Target, a DUF3892 domain-containing protein from Chloroflexota: MGTKKLDGLVEAVRYGPDGDIVAVRMYERRGPTYSDSKIISREELVKRLKKGQTIVAGERKMYLASTFQVRFPIRLAGEKGREKLVTTQETPPPHDQLDGVPVF

Starting binder, a 116-residue nanobody (VHH): EVQLVESGGGLVQAGGSLRLSCAASGSSYRINAMGWYRQAPGKQRVVVASIDSEGNTLYSNSVKGRFTISRDNAKNTVYLQMNSLKPEDTAVYYCWLILDDLRLYWGQGTQVTVSS

A model of the two together, with the target as the first chain:
Amino acid sequence: MGTKKLDGLVEAVRYGPDGDIVAVRMYERRGPTYSDSKIISREELVKRLKKGQTIVAGERKMYLASTFQVRFPIRLAGEKGREKLVTTQETPPPHDQLDGVPVF
Amino acid sequence: EVQLVESGGGLVQAGGSLRLSCAASGSSYRINAMGWYRQAPGKQRVVVASIDSEGNTLYSNSVKGRFTISRDNAKNTVYLQMNSLKPEDTAVYYCWLILDDLRLYWGQGTQVTVSS
Repeated sequence: MGTKKLDGLVEAVRYGPDGDIVAVRMYERRGPTYSDSKIISREELVKRLKKGQTIVAGERKMYLASTFQVRFPIRLAGEKGREKLVTTQETPPPHDQLDGVPVF
Repeated sequence: EVQLVESGGGLVQAGGSLRLSCAASGSSYRINAMGWYRQAPGKQRVVVASIDSEGNTLYSNSVKGRFTISRDNAKNTVYLQMNSLKPEDTAVYYCWLILDDLRLYWGQGTQVTVSS
């Protein structure tokens, strides 16, 4: 049985012209609390996931005293060097696909 | 202090059904999101299904239409009804949950084996 606080929570995603993600807007864990949202590049997000960070999709609920609503985990799928950012897809899609994450 | 109790796994013939349960206890925080992932030998861990606190569900394409995730908030329990099972569904199934304190917990896993 494992436990640790989530490392990041992605609230929005931006896709580039080729269909892959160029950036996400996410909250980062800073010890017991979370940062303000930041823009994180695709490369940095992949690097964090490869390091074993736990990153989920979700949103901040400002009306509920800044609580977070978690939706689902974000993962890498596919072979090394050709990984795609996905939510639940078992087979890697042709491009990154974070279903259910708002675009900004 | 959080305890996850998984049950419902086993051996079943192709076309059969199993119902997995995962009950959580020992926390004063509400469960924010829950789900199941599975891992077959030599393969990556993949998310099978998730359900959030508002009842929104997400399924992997390989199980959509065959598996149904549900939760009973009063019992802090998540269920996975698995119908029309295929040998490709053979894996260790792990429940996971995230509490409102944003901690992720995952269980020890339960083996599901689908014979042809």

The site is made largely of strands. The binder's CDR3 runs alongside target residues 3–6, with backbone hydrogen bonds from L102 to target L6 and from L104 to target K4. CDR1 meets target F68, Q69 and V70, CDR2 gathers around target Q69, R71 and F72, and the framework reaches target P73, R75, T88 and E90. Numbering is sequential along each chain and follows no antibody scheme.

All structures and binding outcomes here are computed by a model that rates each variant's interface, and none is measured. Each trial alters the binder and is compared with the baseline, the best design up to that point.

## Trial 1: Y59Q

Y59 in CDR2 hydrogen-bonds through its backbone to target T88. With Y59Q, predicted binding is weaker. The glutamine only grazes T88, and distant binder contacts with target G2 and K4 disappear. Since the lost bond belongs to the backbone, the effect is probably indirect.

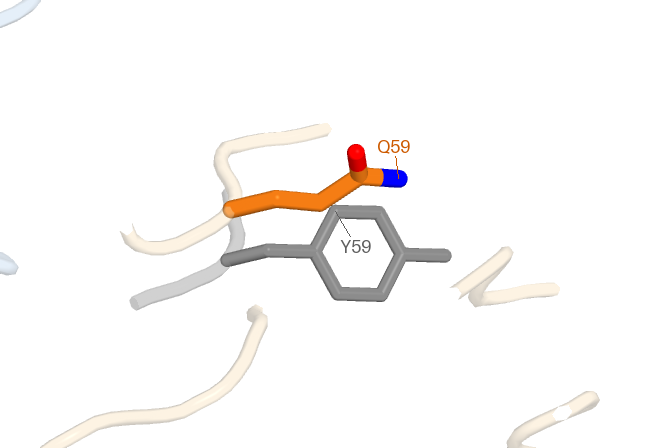
Y59Q is shown with the old side chain in gray and the new in orange; target residues, blue in these close-ups, are too distant to appear here. In every panel, a dashed line is a polar contact in that particular model; the description keeps to bonds found in a majority of the models.

## Trial 2: N32H, I98L

N32 in CDR1 hydrogen-bonds to target Q69 and the backbone of target F68 and V70, while I98 in CDR3 rests against target L6 and V70. Together, N32H and I98L are predicted to diminish binding sharply. The model cannot place this variant reliably. Both changes reshape side chains beside V70, which may tolerate little rearrangement, but their effects cannot be separated.

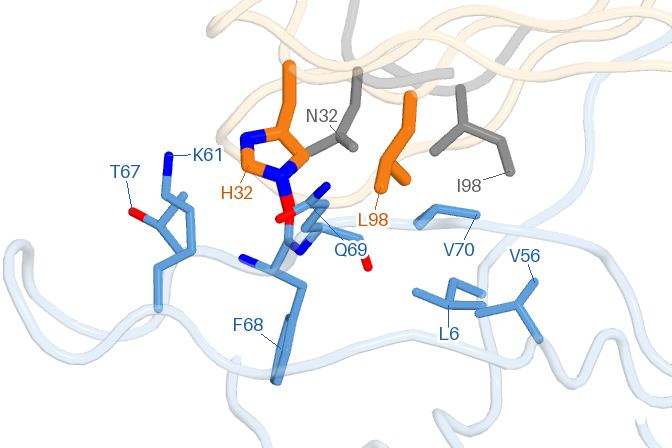
N32H and I98L are shown with target residues including L6, F68, Q69 and V70.

## Trial 3: S28T, E54D, D101G, L104Y

S28 in CDR1 has no consistent target contact, and E54 in CDR2 forms salt bridges with target K61 and R71. In CDR3, D101 brushes target K5 and L104 pairs with the target K4 backbone. The modelled interaction gets much weaker. Y104 keeps that pairing and adds contacts with target T3 and L6, but D54 loses its hold on the target, and CDR1 no longer packs against target V70. Those losses may matter, though no single change can be blamed.

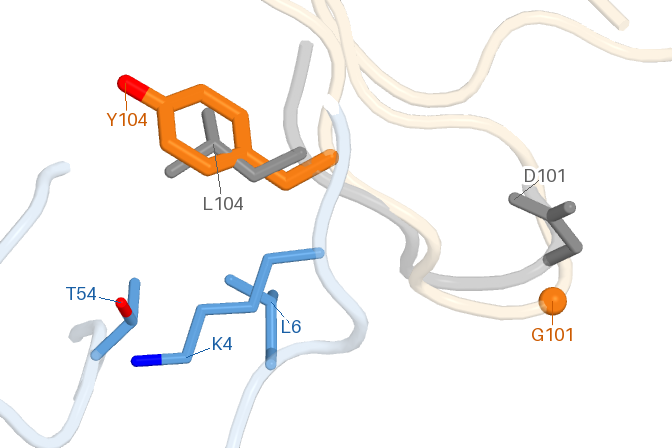
L104Y and D101G are shown with target K4, L6 and T54.

## Trial 4: E54D, N56R, R103T, L104F

In CDR2, the salt-bridging E54 also lies near the like-charged target E59, and N56 just reaches target R71. In CDR3, R103 lies against target K4 and K5, next to the backbone-paired L104. This set is predicted to boost binding, and all four changes enter the baseline.

D54 and R56 both hydrogen-bond to target Q69. R56 also forms a salt bridge with target E59 and lies against R71 despite their shared charge. T103 makes only light contact, while F104 reaches target T54 and V56 and bonds to target T3 through its backbone. Better charge matching near E59 and the lysines is a plausible explanation for the combined gain.

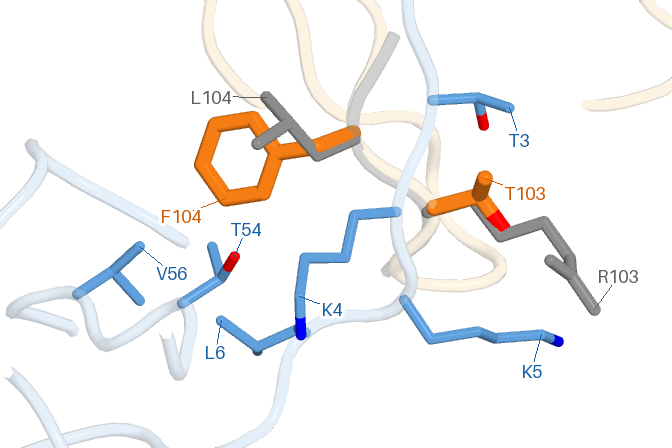
L104F and R103T are shown with target T3, K4, K5, L6, T54 and V56.

## Trial 5: A33P, R56N, T103S, F104M

A33 in CDR1 touches target V70, R56 engages target E59, Q69 and R71, T103 skims target residues 3–5, and F104 contacts target T54 and V56. Predicted binding is far weaker with these four replaced. N56 gives up the salt bridge and hydrogen bond, S103 remains peripheral, and M104 shifts to target L6. P33 still touches V70, but the binder's N32 stops packing there. Both the loss of arginine and a backbone constrained by proline could contribute.

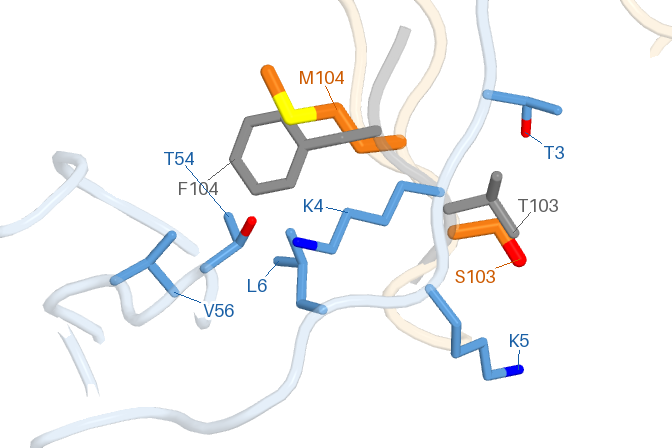
F104M and T103S are shown with target T3, K4, K5, L6, T54 and V56.

## Trial 6: S50A, I98Q, F104L, Y105T

The binder's S50 touches target F72, I98 contacts target L6 and V70, F104 meets target T54 and V56, and Y105 lies against target T3. The combination is predicted to be strongly deleterious. No dependable binding arrangement emerges, so new contacts cannot be assigned. A polar glutamine between nonpolar L6 and V70 is one possible cause.

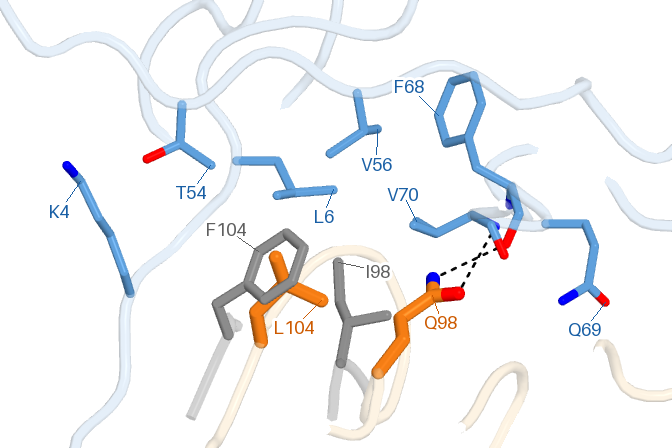
F104L and I98Q are shown with target residues including K4, L6, T54 and V70.

## Trial 7: T103Y, F104L

In CDR3, T103 makes glancing contact with target T3, K4 and K5, and F104 sits against target T54 and V56. The modelled interaction gets stronger, and both changes are carried forward. Y103 lies against K4 and K5, while L104 keeps the backbone bonds and the T54 contact. An uncharged aromatic ring can cover the hydrocarbon stems of lysines without repelling their tips, which may explain the pair's benefit.

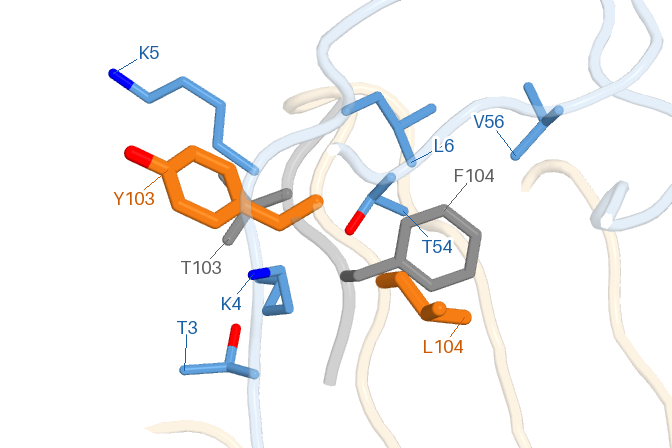
F104L and T103Y are shown with target T3, K4, K5, L6, T54 and V56.

## Trial 8: R56I

R56 forms a salt bridge with target E59, hydrogen-bonds to target Q69 and lies along target R71. R56I alone is predicted to diminish binding greatly. Isoleucine retains only a faint contact with R71, and a new salt bridge from the binder's D54 to R71 does not compensate. Arginine's reach and charged tip appear important in this baseline.

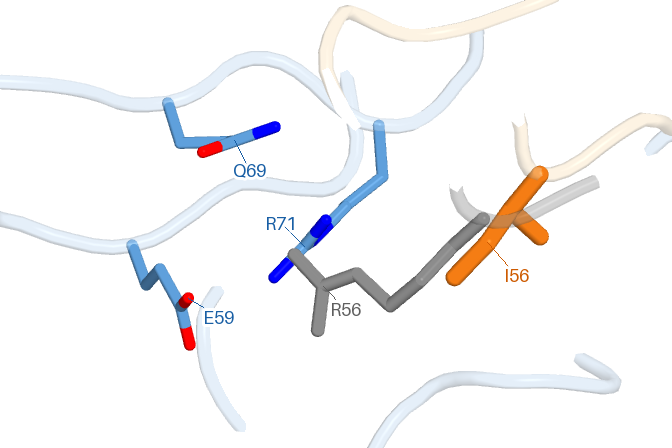
R56I is shown with target E59, Q69 and R71.

## Trial 9: N32A

N32 hydrogen-bonds to the backbone of target F68 and V70 and also packs against V70. Predicted binding is weaker with alanine. A32 cannot make those bonds and scarcely reaches V70, and the binder's L102 loses its packing against target L6 and F68. The asparagine amide probably anchors CDR1 and helps seat the neighbouring CDR3.

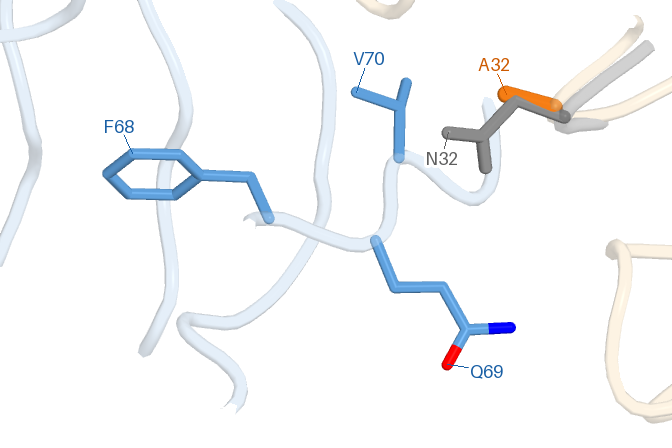
N32A is shown with target F68, Q69 and V70.

## Trial 10: I98V

In the current baseline, I98 in CDR3 contacts target V70. Shortening it to valine is predicted to be beneficial, and I98V joins the baseline. V98 keeps the V70 contact, and framework Q108 now touches target M1. The smaller branched side chain may fit more comfortably, although the contacts say little about why.

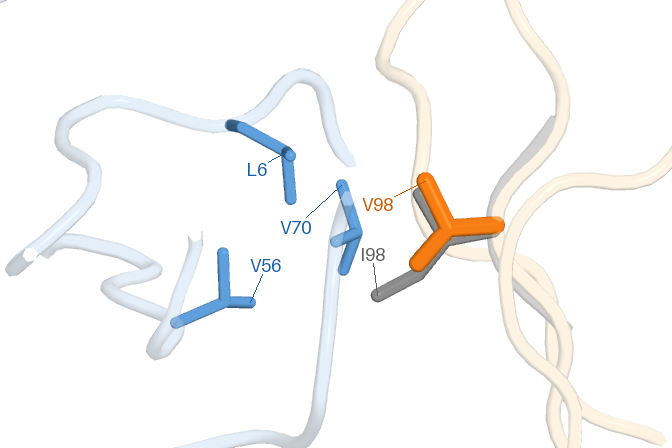
I98V is shown with target L6, V56 and V70.

## Trial 11: R56L, W96M

R56 engages target E59, Q69 and R71, and W96 in CDR3 rests against target F72 and P73. With R56L and W96M, the modelled interaction gets much weaker. L56 lies against R71 but makes no polar bonds, and M96 has no stable target contact. Trial 8 suggests that losing arginine could suffice, so the cost of losing the tryptophan ring remains uncertain.

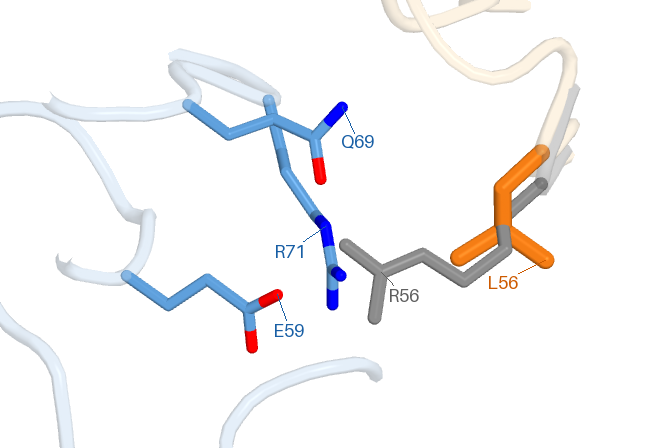
R56L is shown with target E59, Q69 and R71.

## Trial 12: Y59K

Y59 in CDR2 now has only marginal contact with target T88. Y59K is predicted to be neutral and is not retained. Lysine is equally marginal there. The contrast with glutamine in trial 1 may reflect the earlier baseline, in which Y59 had a backbone bond to lose.

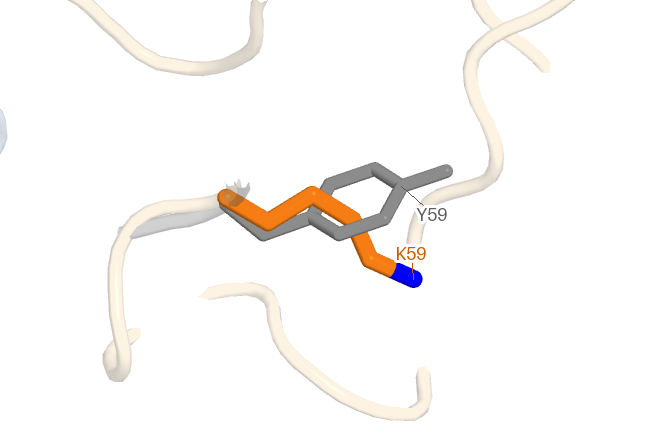
Y59K is shown, with no target residue near enough to draw.

## Trial 13: Y105N

Y105 in CDR3 lies against target T3. Predicted binding is essentially unchanged with asparagine, and the baseline stands. N105 hydrogen-bonds to T3, while the binder's L104 loses its backbone bond to the same residue. The gain and loss may roughly cancel.

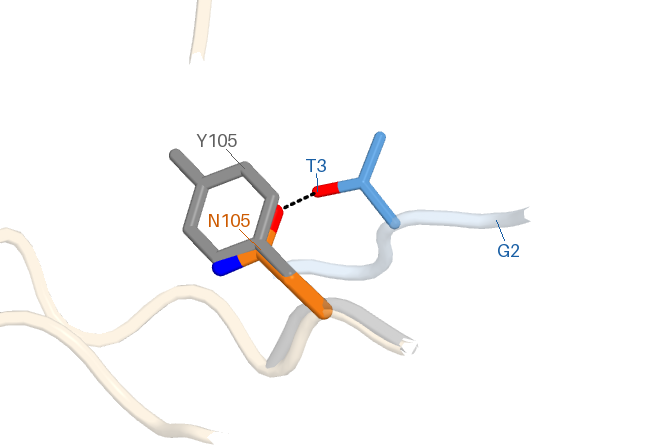
Y105N is shown with target G2 and T3.

## Trial 14: L104V

L104 bonds through its backbone to target T3 and K4, and its side chain touches target T54. L104V is predicted to diminish binding. The backbone bonds survive, but valine contacts target L6 instead of T54, and framework contacts with target R75 are lost. Valine may be too short to fill this space as leucine does.

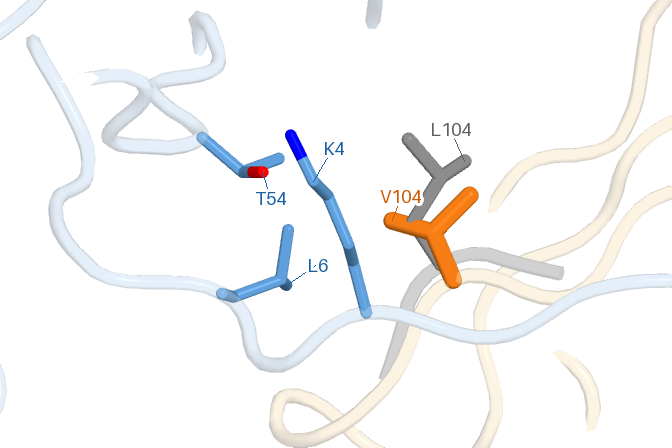
L104V is shown with target K4, L6 and T54.

## Trial 15: R56I, T57K, V98I, Y103T

In CDR2, R56 engages target E59, Q69 and R71, and T57 grazes R71. In CDR3, V98 contacts target V70 and Y103 covers target K4 and K5. Predicted binding is much weaker. I56 and T103 make only faint contacts and K57 none that persists, although I98 reaches target L6 as well as V70. R56I and V98I each go against an earlier single-change result, which could account for the decline.

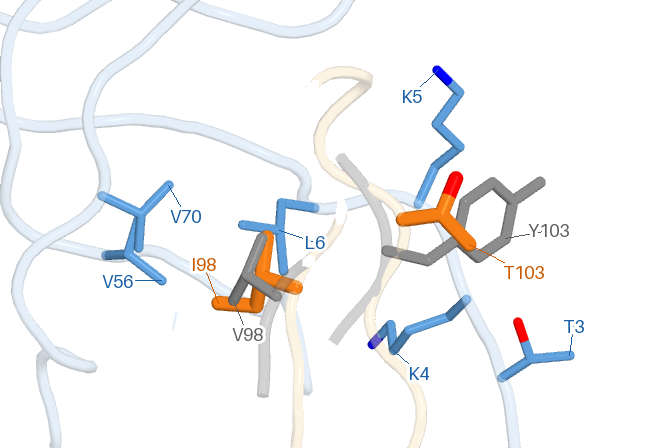
Y103T and V98I are shown with target T3, K4, K5, L6, V56 and V70.

## Trial 16: D52V, Y105M

D52 in CDR2 forms a salt bridge with target R71, and Y105 touches target T3. The modelled interaction stays about as strong, and neither change is kept. V52 lies against target Q69 and R71, and M105 against target M1 and T3. CDR2 loses its hydrogen bonds to Q69, while the binder's N32 gains one. New contacts may offset the lost ones, making the salt bridge dispensable in this combination.

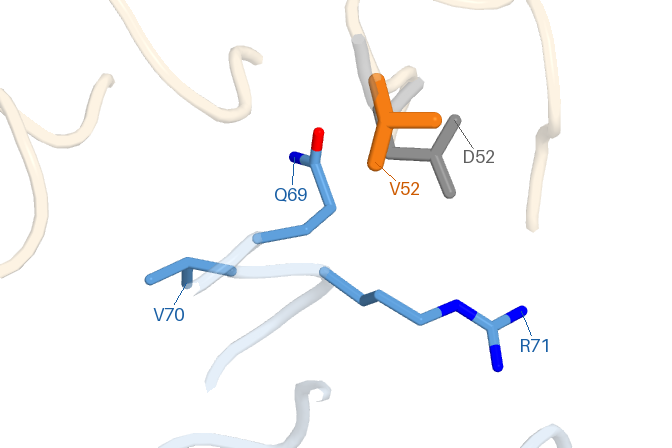
D52V is shown with target Q69, V70 and R71.

## Trial 17: A33P, Y103S

A33 in CDR1 touches target V70, and Y103 lies across target K4 and K5. The pair is predicted to be highly deleterious. P33 contacts V70 and target R71, but the binder's D54 and R56 lose their bonds to target Q69. S103 hardly reaches the lysines, and a new salt bridge from the binder's D101 to K5 does not make up the difference. As in trial 5, proline and serine arrive together, so either could be responsible.

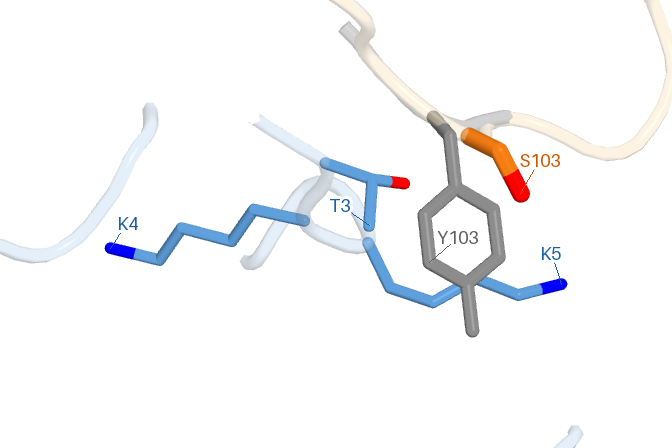
Y103S is shown with target T3, K4 and K5.

## Trial 18: N32L, L104W

N32 hydrogen-bonds to the backbone of target F68 and V70, and L104 touches target T54. These changes are predicted to diminish binding markedly. L32 lies against V70 without the hydrogen bonds. W104 keeps its backbone pairing but contacts target V56 and P73, and framework Y37 loses touch with P73. The missing amide fits the loss in trial 9, and tryptophan's bulk may add to it.

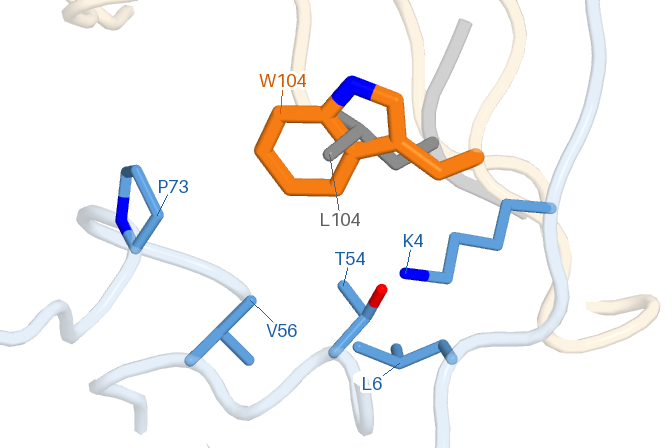
L104W is shown with target K4, L6, T54, V56 and P73.

## Trial 19: Y105F

Y105 rests against target T3. Removing its hydroxyl with Y105F is predicted to be neutral, so tyrosine stays. Phenylalanine makes the same contact, suggesting that the hydroxyl contributes little.

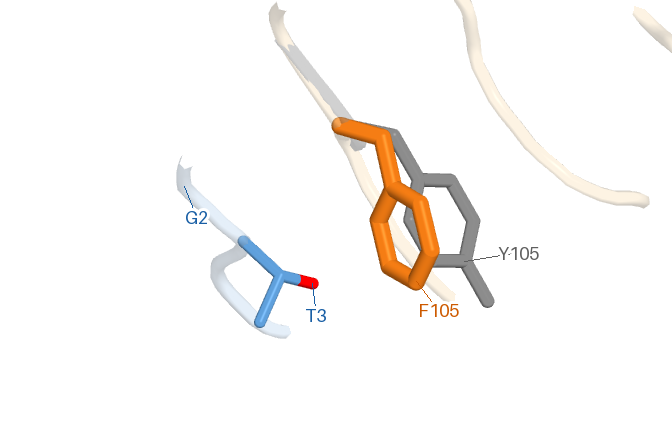
Y105F is shown with target G2 and T3.

## Final design

The best design overall comes from trial 10: EVQLVESGGGLVQAGGSLRLSCAASGSSYRINAMGWYRQAPGKQRVVVASIDSDGRTLYSNSVKGRFTISRDNAKNTVYLQMNSLKPEDTAVYYCWLVLDDLYLYWGQGTQVTVSS

It differs from the start by E54D, N56R, I98V and R103Y, with position 104 back at leucine. Its predicted binding is much stronger than that of the starting design, and the model is confident in its interface.

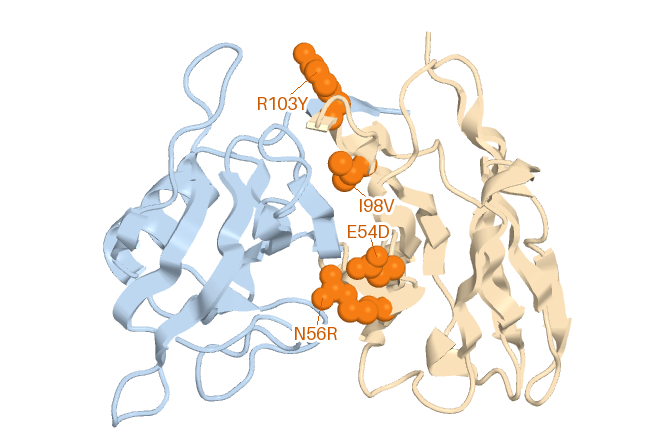
The final complex is shown with the target in pale blue, the binder in pale orange and the side chains that differ from the start as orange spheres.

## What the target wants

The predictions favor a CDR3 whose backbone pairs with the target's N-terminal residues, through binder positions 102, 104 and 106. Along this stretch they favor leucine at 104, reaching target T54, and tyrosine at 103, covering target K4 and K5, although the tyrosine's benefit is never isolated. Beside target V70, they favor a compact valine at binder position 98 and asparagine at 32, whose amide bonds to the target backbone. In CDR2, they favor a long, positive arginine at 56 to engage target E59 and Q69, with D54 as its neighbour.

The binder's W96 covers target F72 and P73, and its framework contacts target R75, T88 and E90, but their individual contributions are untested. Binder position 105 is tolerant, accepting asparagine or phenylalanine with little predicted effect.

The clearest things to avoid are stripping the polar groups from binder positions 32 and 56 and shortening 104 to valine. Proline at 33, leucine or glutamine at 98, serine at 103 and tryptophan at 104 also warrant caution, though each appears only alongside other changes in designs with much weaker predicted binding.